# A Nanobody against a DUF3489 Domain-Containing Protein, Mutation by Mutation

The target was a DUF3489 domain-containing protein from Pseudomonadota, and the binder was a nanobody; residues are numbered sequentially along each chain shown.

Target sequence: ASPNRETKHDKVLAMLRSKQGATIAAMMKTTGWQQHSVRGFLTGVVRKRLKLDLTSEKPGKDRIYRIKVTRPLAAKT

Starting nanobody: QVQLVESGGGLVQAGGSLRLSCAASGFTFPILAMRWYRQAPGKEREWVAAITWSGGFPYYADSVKGRFTISRDNAKNTVYLQMNSLKPEDTAVYYCNVIVVRDGGGLDDYWGQGTQVTVSA

The two are predicted to dock like this:
Amino acid sequence: ASPNRETKHDKVLAMLRSKQGATIAAMMKTTGWQQHSVRGFLTGVVRKRLKLDLTSEKPGKDRIYRIKVTRPLAAKT
Amino acid sequence: QVQLVESGGGLVQAGGSLRLSCAASGFTFPILAMRWYRQAPGKEREWVAAITWSGGFPYYADSVKGRFTISRDNAKNTVYLQMNSLKPEDTAVYYCNVIVVRDGGGLDDYWGQGTQVTVSA
């Protein structure tokens, strides 16, 4: 069977898991989505449907969003 | 046609273990995540665990952390729930759920029929 294709939604999740996190502008650039669609995904999908621990902070000009990840248990020895 | 096939439920004594499986087939759209929910008689359906499809990152409800482990096999489009240290309060019908990304970016949910898990004292 063919492997599942990476989507724009998957790319946003990867950005949110990274140490740097993601700004709204960066997520818009990566996906081509309008701001409201990015914000809707963060609130409606990431936080509400997937139950991920979405946080944000504003260390400078731009707000940076992140999700806290549980380390994959079986992936490494 | 989209199908979710759940298996692995049954009767087990408290302290025991079960492994649930859910295989997804017939999808024309990419999978974003697969989730487990459960519903005990007279109660609302309750989220248990989720795993993102890309990257395979697991997430758990507090009530099951440390006892349950969600995992996946991308090649088979299958998610697993390893349930250890089972308690009578884990008794429920367990439902598999998949979230897919439609054309245009919208999301759809699909649900399995459920598999009964019964934990006796």

All structures and outcomes below are computational predictions of binding; none was measured in an assay.

## 1. p.Arg102Gly/p.Asp108Glu

The first round paired p.Arg102Gly with p.Asp108Glu, both in CDR3, and the variant scored far below the starting design, which stayed the baseline. In that design Arg102 had no steady partner on the target, and Asp108 came only marginally near the target's Arg49. The variant could not be placed reliably on the target, so its contacts cannot be read, and the modest old ones do not explain so large a loss.

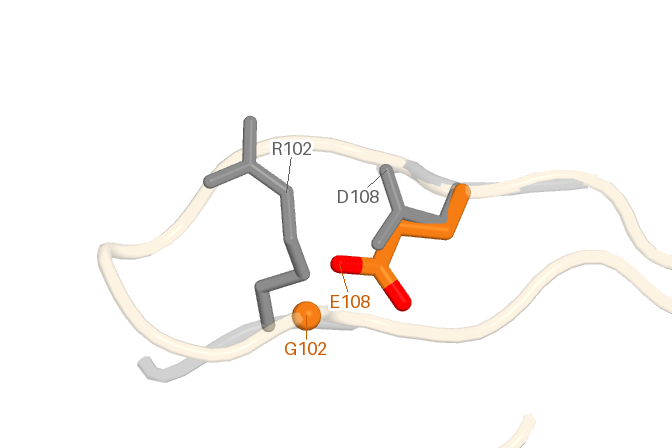
Close-up of p.Arg102Gly/p.Asp108Glu, with the variant laid onto the earlier design's pose, the old side chains gray and the new ones orange; no target residue is close enough to be drawn. Only one of the repeated predictions is pictured each time, with dashes for its possible hydrogen bonds; the description keeps to bonds found in a majority of the models.

## 2. p.Gly105Pro

The mutation p.Gly105Pro, in CDR3, scored above the baseline and replaced it. Gly105 had offered the target's helical His9 only a backbone hydrogen bond. Pro105 kept that bond and added side-chain contact with the target's Trp33 and Ser37, while the binder's Leu107 now also touched His9. The gain probably reflects the nonpolar surface that proline offers to Trp33 and glycine lacks.

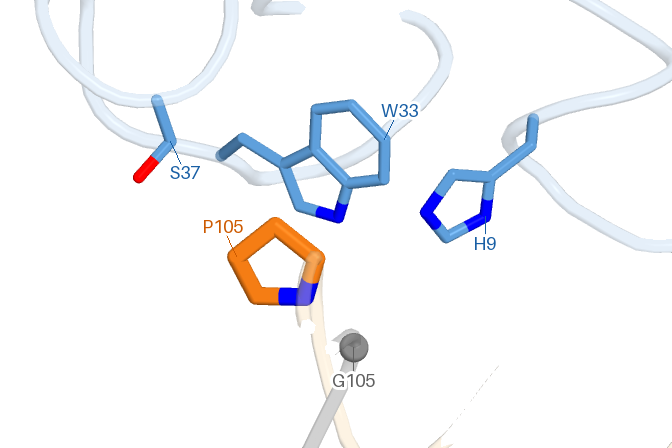
Close-up of p.Gly105Pro with the target's His9, Trp33 and Ser37.

## 3. p.Leu32Arg/p.Arg35Lys

Two CDR1 mutations, p.Leu32Arg and p.Arg35Lys, were made together, and the pair was far inferior by the score; the baseline stood. Leu32 had rested against the target's His9, and the side chain of Arg35 had hydrogen-bonded to the backbone of the target's Arg49. No dependable placement emerged for the variant. A bulky charge where leucine had sat may have been unwelcome, though the two changes cannot be separated.

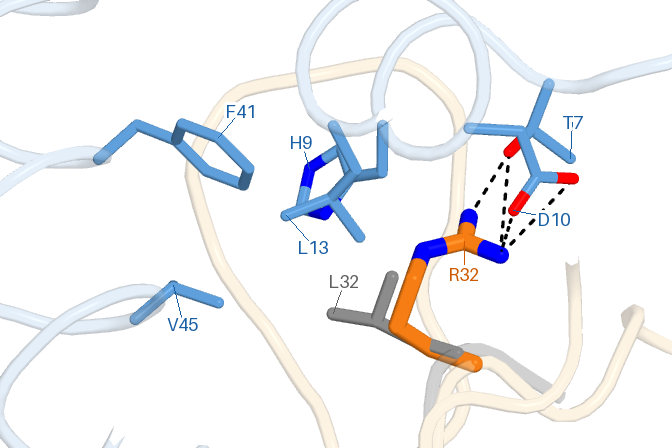
Close-up of p.Leu32Arg with the target's Thr7, His9, Asp10, Leu13, Phe41 and Val45.

## 4. p.Pro30Lys/p.Ile99Val

With p.Pro30Lys in CDR1 and p.Ile99Val in CDR3, predicted binding was much weaker, and the baseline was retained. Pro30 had lain against Arg5 and Thr7 in a loop of the target, and Ile99 had made slight contact with the target's Arg49 and Leu50. The model lost its confident fit altogether. One plausible cause is that Lys30 brought a positive charge towards the target's Arg5, which is also positive.

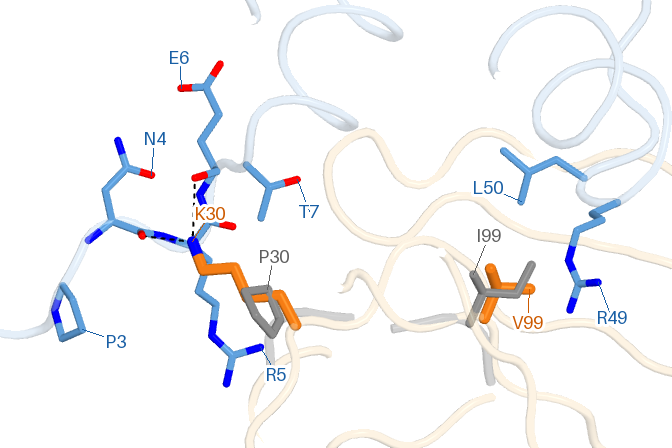
Close-up of p.Pro30Lys/p.Ile99Val with the target's Pro3, Asn4, Arg5, Glu6, Thr7, Arg49 and Leu50.

## 5. p.Leu32Phe/p.Tyr59Leu

The next variant carried p.Leu32Phe in CDR1 and p.Tyr59Leu in CDR2, and it scored far below the baseline, which was kept. Leu32 had been in contact with the target's His9, and Tyr59 with its Leu52 and Thr70. Again the variant had no reliable placement. Phenylalanine is larger than leucine and may have crowded the His9 site, while Leu59 gave up tyrosine's aromatic ring; which change mattered is unknown.

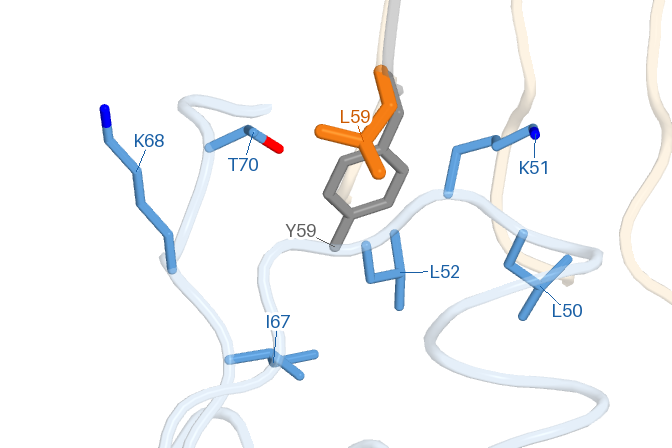
Close-up of p.Tyr59Leu, with the variant laid onto the earlier design's pose, near the target's Leu50, Lys51, Leu52, Ile67, Lys68 and Thr70.

## 6. p.Ser54Arg/p.Phe57Tyr

In this round CDR2 received p.Ser54Arg and p.Phe57Tyr, and the double mutant was superior by the score, becoming the new baseline. Ser54 had met only the target's Asp10. Arg54 kept that contact, added Glu6, and hydrogen-bonded through its side chain to the backbone of Asn4. Tyr57 held on to the target's Arg17 but let go of Pro72. Arginine's positive charge suits a patch containing Asp10 and Glu6, a likely source of the gain, although the pair was tested only together.

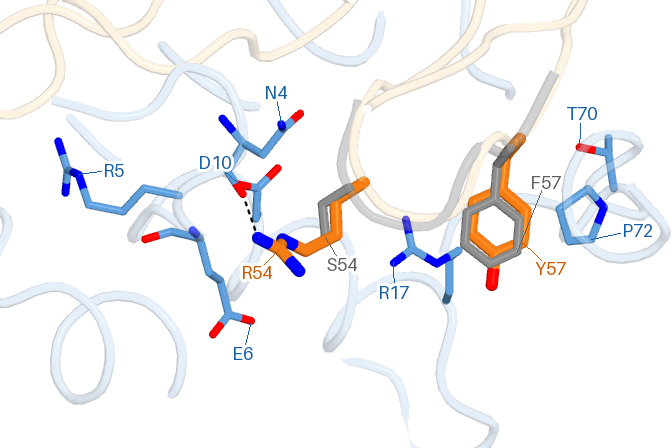
Close-up of p.Ser54Arg/p.Phe57Tyr with the target's Asn4, Arg5, Glu6, Asp10, Arg17, Thr70 and Pro72.

## 7. p.Ile99Leu/p.Leu107Val/p.Asp109Glu

Three CDR3 mutations, p.Ile99Leu, p.Leu107Val and p.Asp109Glu, came together, and the variant was expected to be a stronger binder than the baseline, whose place it took. Leu99 settled firmly against the target's Arg49 and Leu50, which Ile99 had scarcely reached. Val107 gave up His9, kept Val45, and gained side-chain contact and a backbone hydrogen bond with Arg49. Glu109 preserved the salt bridge to Arg49. In CDR2, Tyr59 also gained contacts with Leu50, and Tyr57 with Leu52. The fuller nonpolar contact may have helped, but no single mutation can be credited.

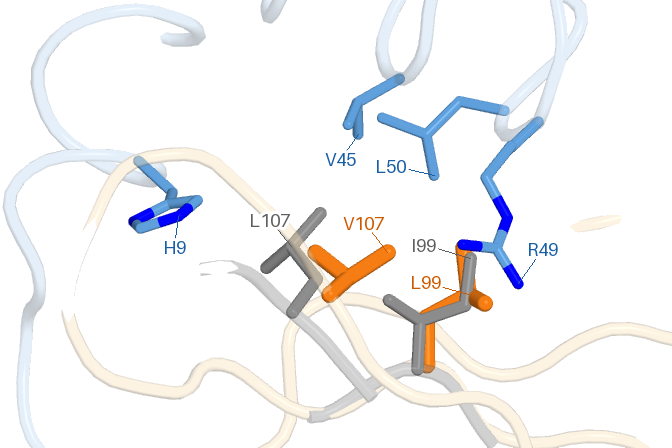
Close-up of p.Ile99Leu/p.Leu107Val with the target's His9, Val45, Arg49 and Leu50.

## 8. p.Tyr59Asp/p.Val101Leu

Combining p.Tyr59Asp in CDR2 with p.Val101Leu in CDR3 was expected to reduce affinity greatly, and the baseline was unchanged. Tyr59 had touched the target's Leu50 and Leu52 and hydrogen-bonded to the backbone of Leu50; Val101 had lain against Thr7 and His9. The variant could not be positioned with confidence. A charged aspartate is poorly suited to a site lined by two leucines, which may account for part of the loss.

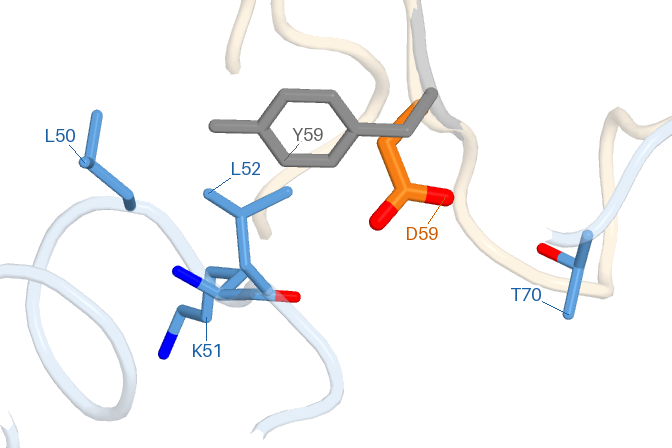
Close-up of p.Tyr59Asp, with the variant laid onto the earlier design's pose, near the target's Leu50, Lys51, Leu52 and Thr70.

## 9. p.Pro30Phe/p.Glu109Asp

The pair p.Pro30Phe, in CDR1, and p.Glu109Asp, in CDR3, scored far below the baseline, which remained in place. Both mutated positions kept their partners: Phe30 still met the target's Arg5 and Thr7, and Asp109 still formed the salt bridge with Arg49. The losses lay elsewhere, where Ile31 no longer bonded to Pro3, nor Trp53 and Asn74 to Asn4. Phenylalanine's greater bulk may have disturbed this neighborhood.

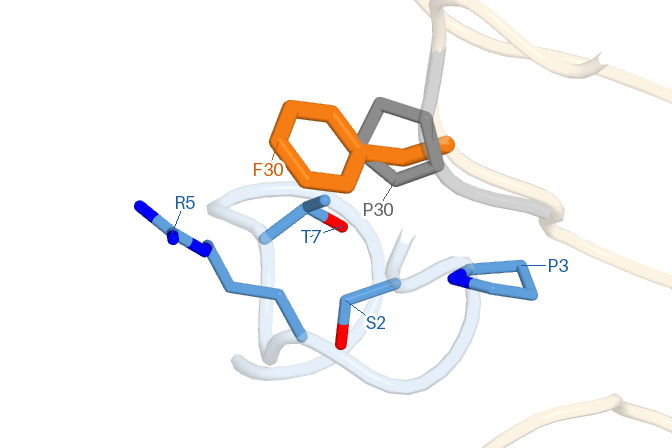
Close-up of p.Pro30Phe with the target's Ser2, Pro3, Arg5 and Thr7.

## 10. p.Arg35Glu/p.Trp53Phe/p.Pro105Thr

This triple mutant joined p.Arg35Glu in CDR1, p.Trp53Phe in CDR2 and p.Pro105Thr in CDR3; its predicted binding was far weaker, and the baseline held. Arg35 had bonded to the backbone of the target's Arg49, Trp53 to Asn4, and Pro105 had sat against Trp33 and Ser37. No trustworthy placement was found. Phenylalanine cannot form the hydrogen bond that tryptophan's side chain made, one likely cost among three untangled changes.

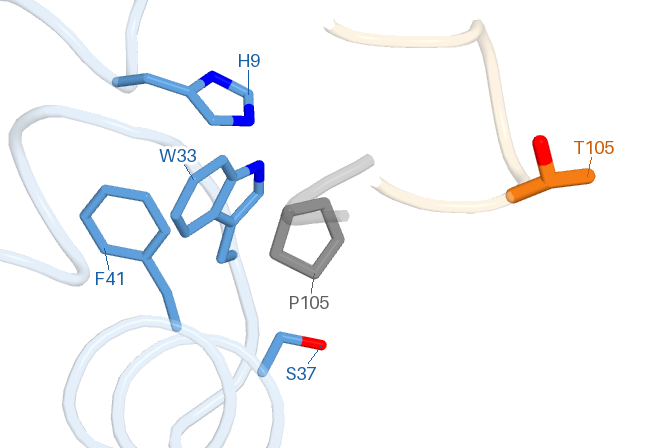
Close-up of p.Pro105Thr, with the variant laid onto the earlier design's pose, near the target's His9, Trp33, Ser37 and Phe41.

## 11. p.Thr52Asp/p.Pro105Leu

With p.Thr52Asp in CDR2 and p.Pro105Leu in CDR3, the design was far inferior by the score and was not carried forward. Asp52 actually gained a salt bridge with the target's Arg17, which Thr52 had hardly met. Leu105 kept Trp33 and Ser37 but lost the backbone hydrogen bond to His9, and Tyr57 and Tyr59 lost contacts with Leu52 and Leu50. The new charge pair apparently did not repay those losses.

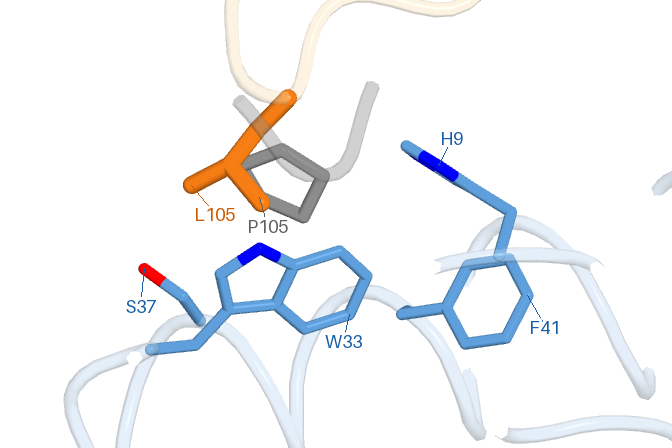
Close-up of p.Pro105Leu with the target's His9, Trp33, Ser37 and Phe41.

## 12. p.Thr52Trp/p.Val100Thr/p.Val101Pro

The mutations p.Thr52Trp in CDR2 and p.Val100Thr and p.Val101Pro in CDR3 together scored above the baseline and formed the next one. Trp52 spread over the target's Asp10, Leu13, Ala14 and Arg17 and hydrogen-bonded to Asp10. Thr100, like Val100, had no steady partner, and Pro101 kept Thr7 and His9. Asn74 lost its bonds to Asn4. Tryptophan's large aromatic surface is the likeliest contributor, though it was not tested alone.

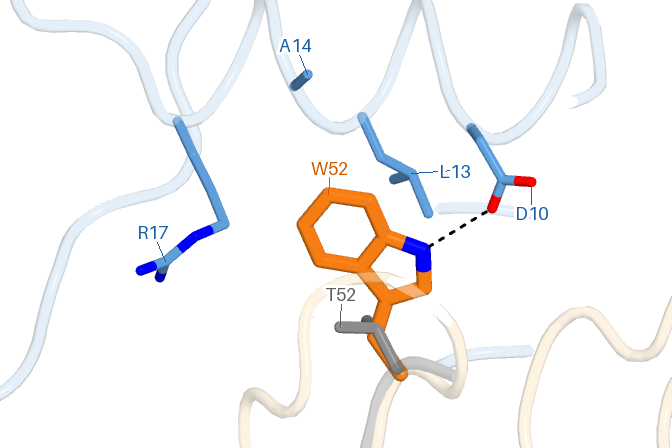
Close-up of p.Thr52Trp with the target's Asp10, Leu13, Ala14 and Arg17.

## 13. p.Tyr57Met/p.Tyr59Val

Two CDR2 tyrosines were replaced, by p.Tyr57Met and p.Tyr59Val, and the result was expected to enhance affinity; it became the baseline. Met57 kept the target's Arg17 and Leu52 and added Ile67. Val59 retained only light contact with Leu50, Lys51 and Leu52 and lost tyrosine's hydrogen bond. Elsewhere, Thr28 bonded to Ser2, Gly55 to Arg17 and Asn74 to Asn4. Methionine's nonpolar side chain suits Ile67, which may have helped offset the weaker contact at 59.

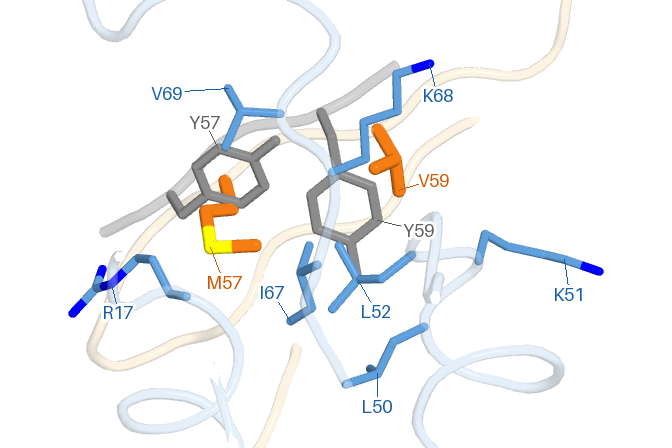
Close-up of p.Tyr57Met/p.Tyr59Val with the target's Arg17, Leu50, Lys51, Leu52, Ile67, Lys68 and Val69.

## 14. p.Leu32Val/p.Pro105Asn

The combination of p.Leu32Val in CDR1 and p.Pro105Asn in CDR3 scored far below the baseline, which was kept. Val32 still met the target's His9. Asn105 hydrogen-bonded to the backbone of Ser37 but lost its own backbone bond to His9 and its contact with Phe41. The whole binder shifted, and Pro101 left Thr7 and His9. Polar asparagine probably suited Phe41 less well than proline had.

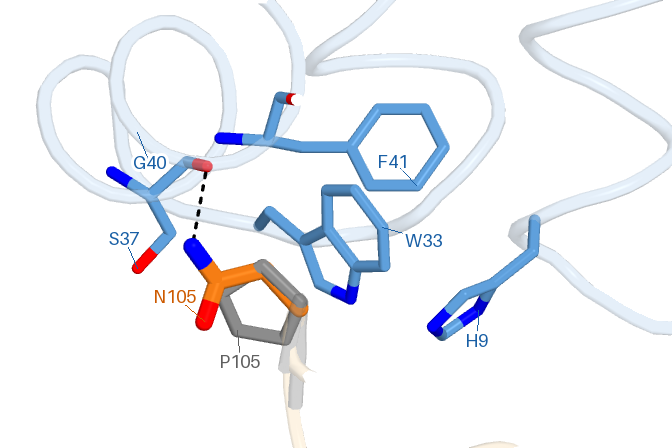
Close-up of p.Pro105Asn with the target's His9, Trp33, Ser37, Gly40 and Phe41.

## 15. p.Arg102His/p.Val107Ile

Both mutations here, p.Arg102His and p.Val107Ile, lay in CDR3, and predicted binding was much weaker; the baseline stayed. His102 made the same faint contact with the target's His9 as Arg102, and Ile107 even added Arg49 to Val45. Meanwhile Trp52 lost its hydrogen bond to Asp10, and Arg54 exchanged Glu6 for a salt bridge with Asp10. These mixed changes do not clearly explain the size of the drop.

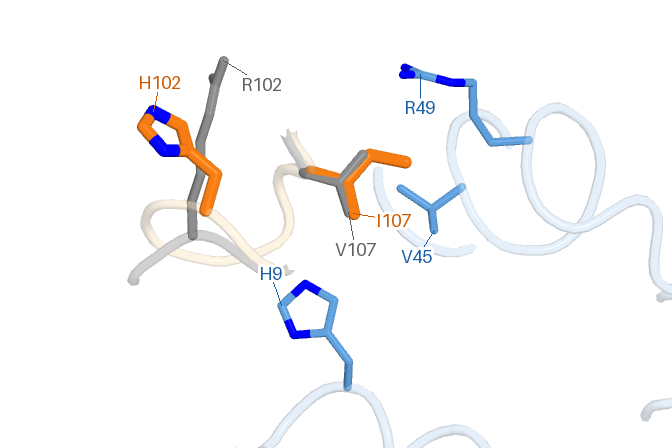
Close-up of p.Arg102His/p.Val107Ile with the target's His9, Val45 and Arg49.

## 16. p.Arg54Asp

Tested alone in CDR2, p.Arg54Asp scored far below the baseline, which again stood. Arg54 had touched the target's Glu6 and Asp10 and bonded to the backbone of Asn4. Asp54 found a salt bridge with Arg17 but placed its negative charge near Glu6, and CDR1 lost contacts with Ser2, Pro3 and Arg5. Repulsion from Glu6 probably outweighed the new attraction.

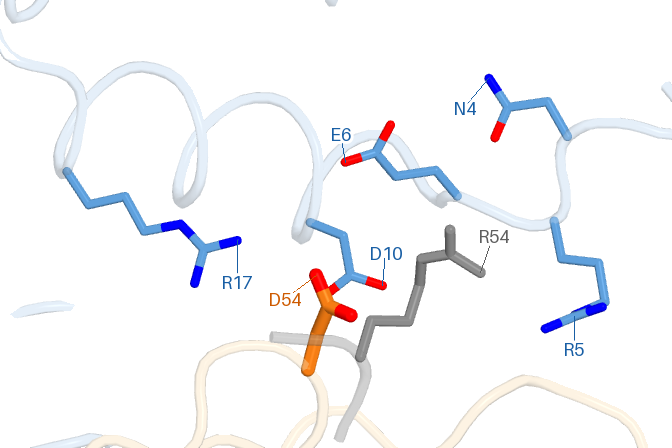
Close-up of p.Arg54Asp with the target's Asn4, Arg5, Glu6, Asp10 and Arg17.

## The Final Design and What the Target Wants

The best design was the one from round 13, which scored far above the starting nanobody.

Final nanobody: QVQLVESGGGLVQAGGSLRLSCAASGFTFPILAMRWYRQAPGKEREWVAAIWWRGGMPVYADSVKGRFTISRDNAKNTVYLQMNSLKPEDTAVYYCNVLTPRDGPGVDEYWGQGTQVTVSA

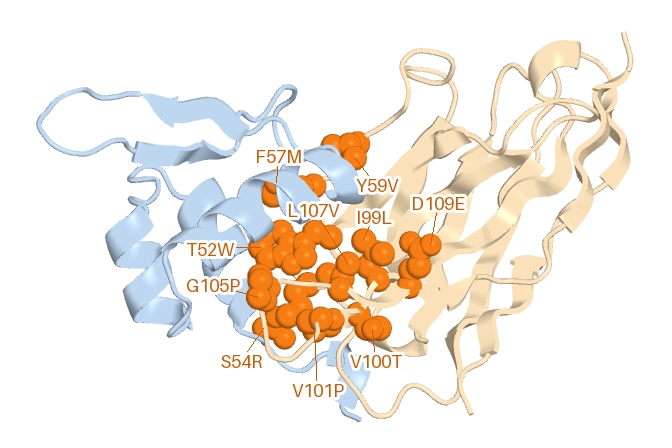
The whole final complex, with the target pale blue, the binder pale orange and the side chains that differ from the start shown as orange spheres.

The predictions favor a binder that grips the target's N-terminal segment and first helix with CDR1 and CDR2, and reaches His9, the Trp33–Phe41 region and Arg49 with CDR3. Two lessons rest on single mutations: proline surpassed glycine at 105, and arginine far surpassed aspartate at 54, beside Glu6 and Asp10. Threonine, leucine and asparagine at 105 also fared badly, but always in company.

The rest is more tentative. A broad aromatic at 52 is favored over Arg17 and its neighbors, with tryptophan at 53 bonding to Asn4. Methionine at 57 and valine at 59 succeeded together; leucine and aspartate at 59 appeared only in failed combinations, so nonpolar character alone is no guarantee there. Leucine at 32, proline at 30 and arginine at 35 are best left alone, since every variant replacing them scored far lower. An acidic residue at 109 keeps the salt bridge with Arg49, and the leading design pairs glutamate there with leucine at 99 and valine at 107.

The predictions advise against negative charge near Glu6, and against trading established contacts for one new salt bridge: both variants that gained one with Arg17 scored far lower.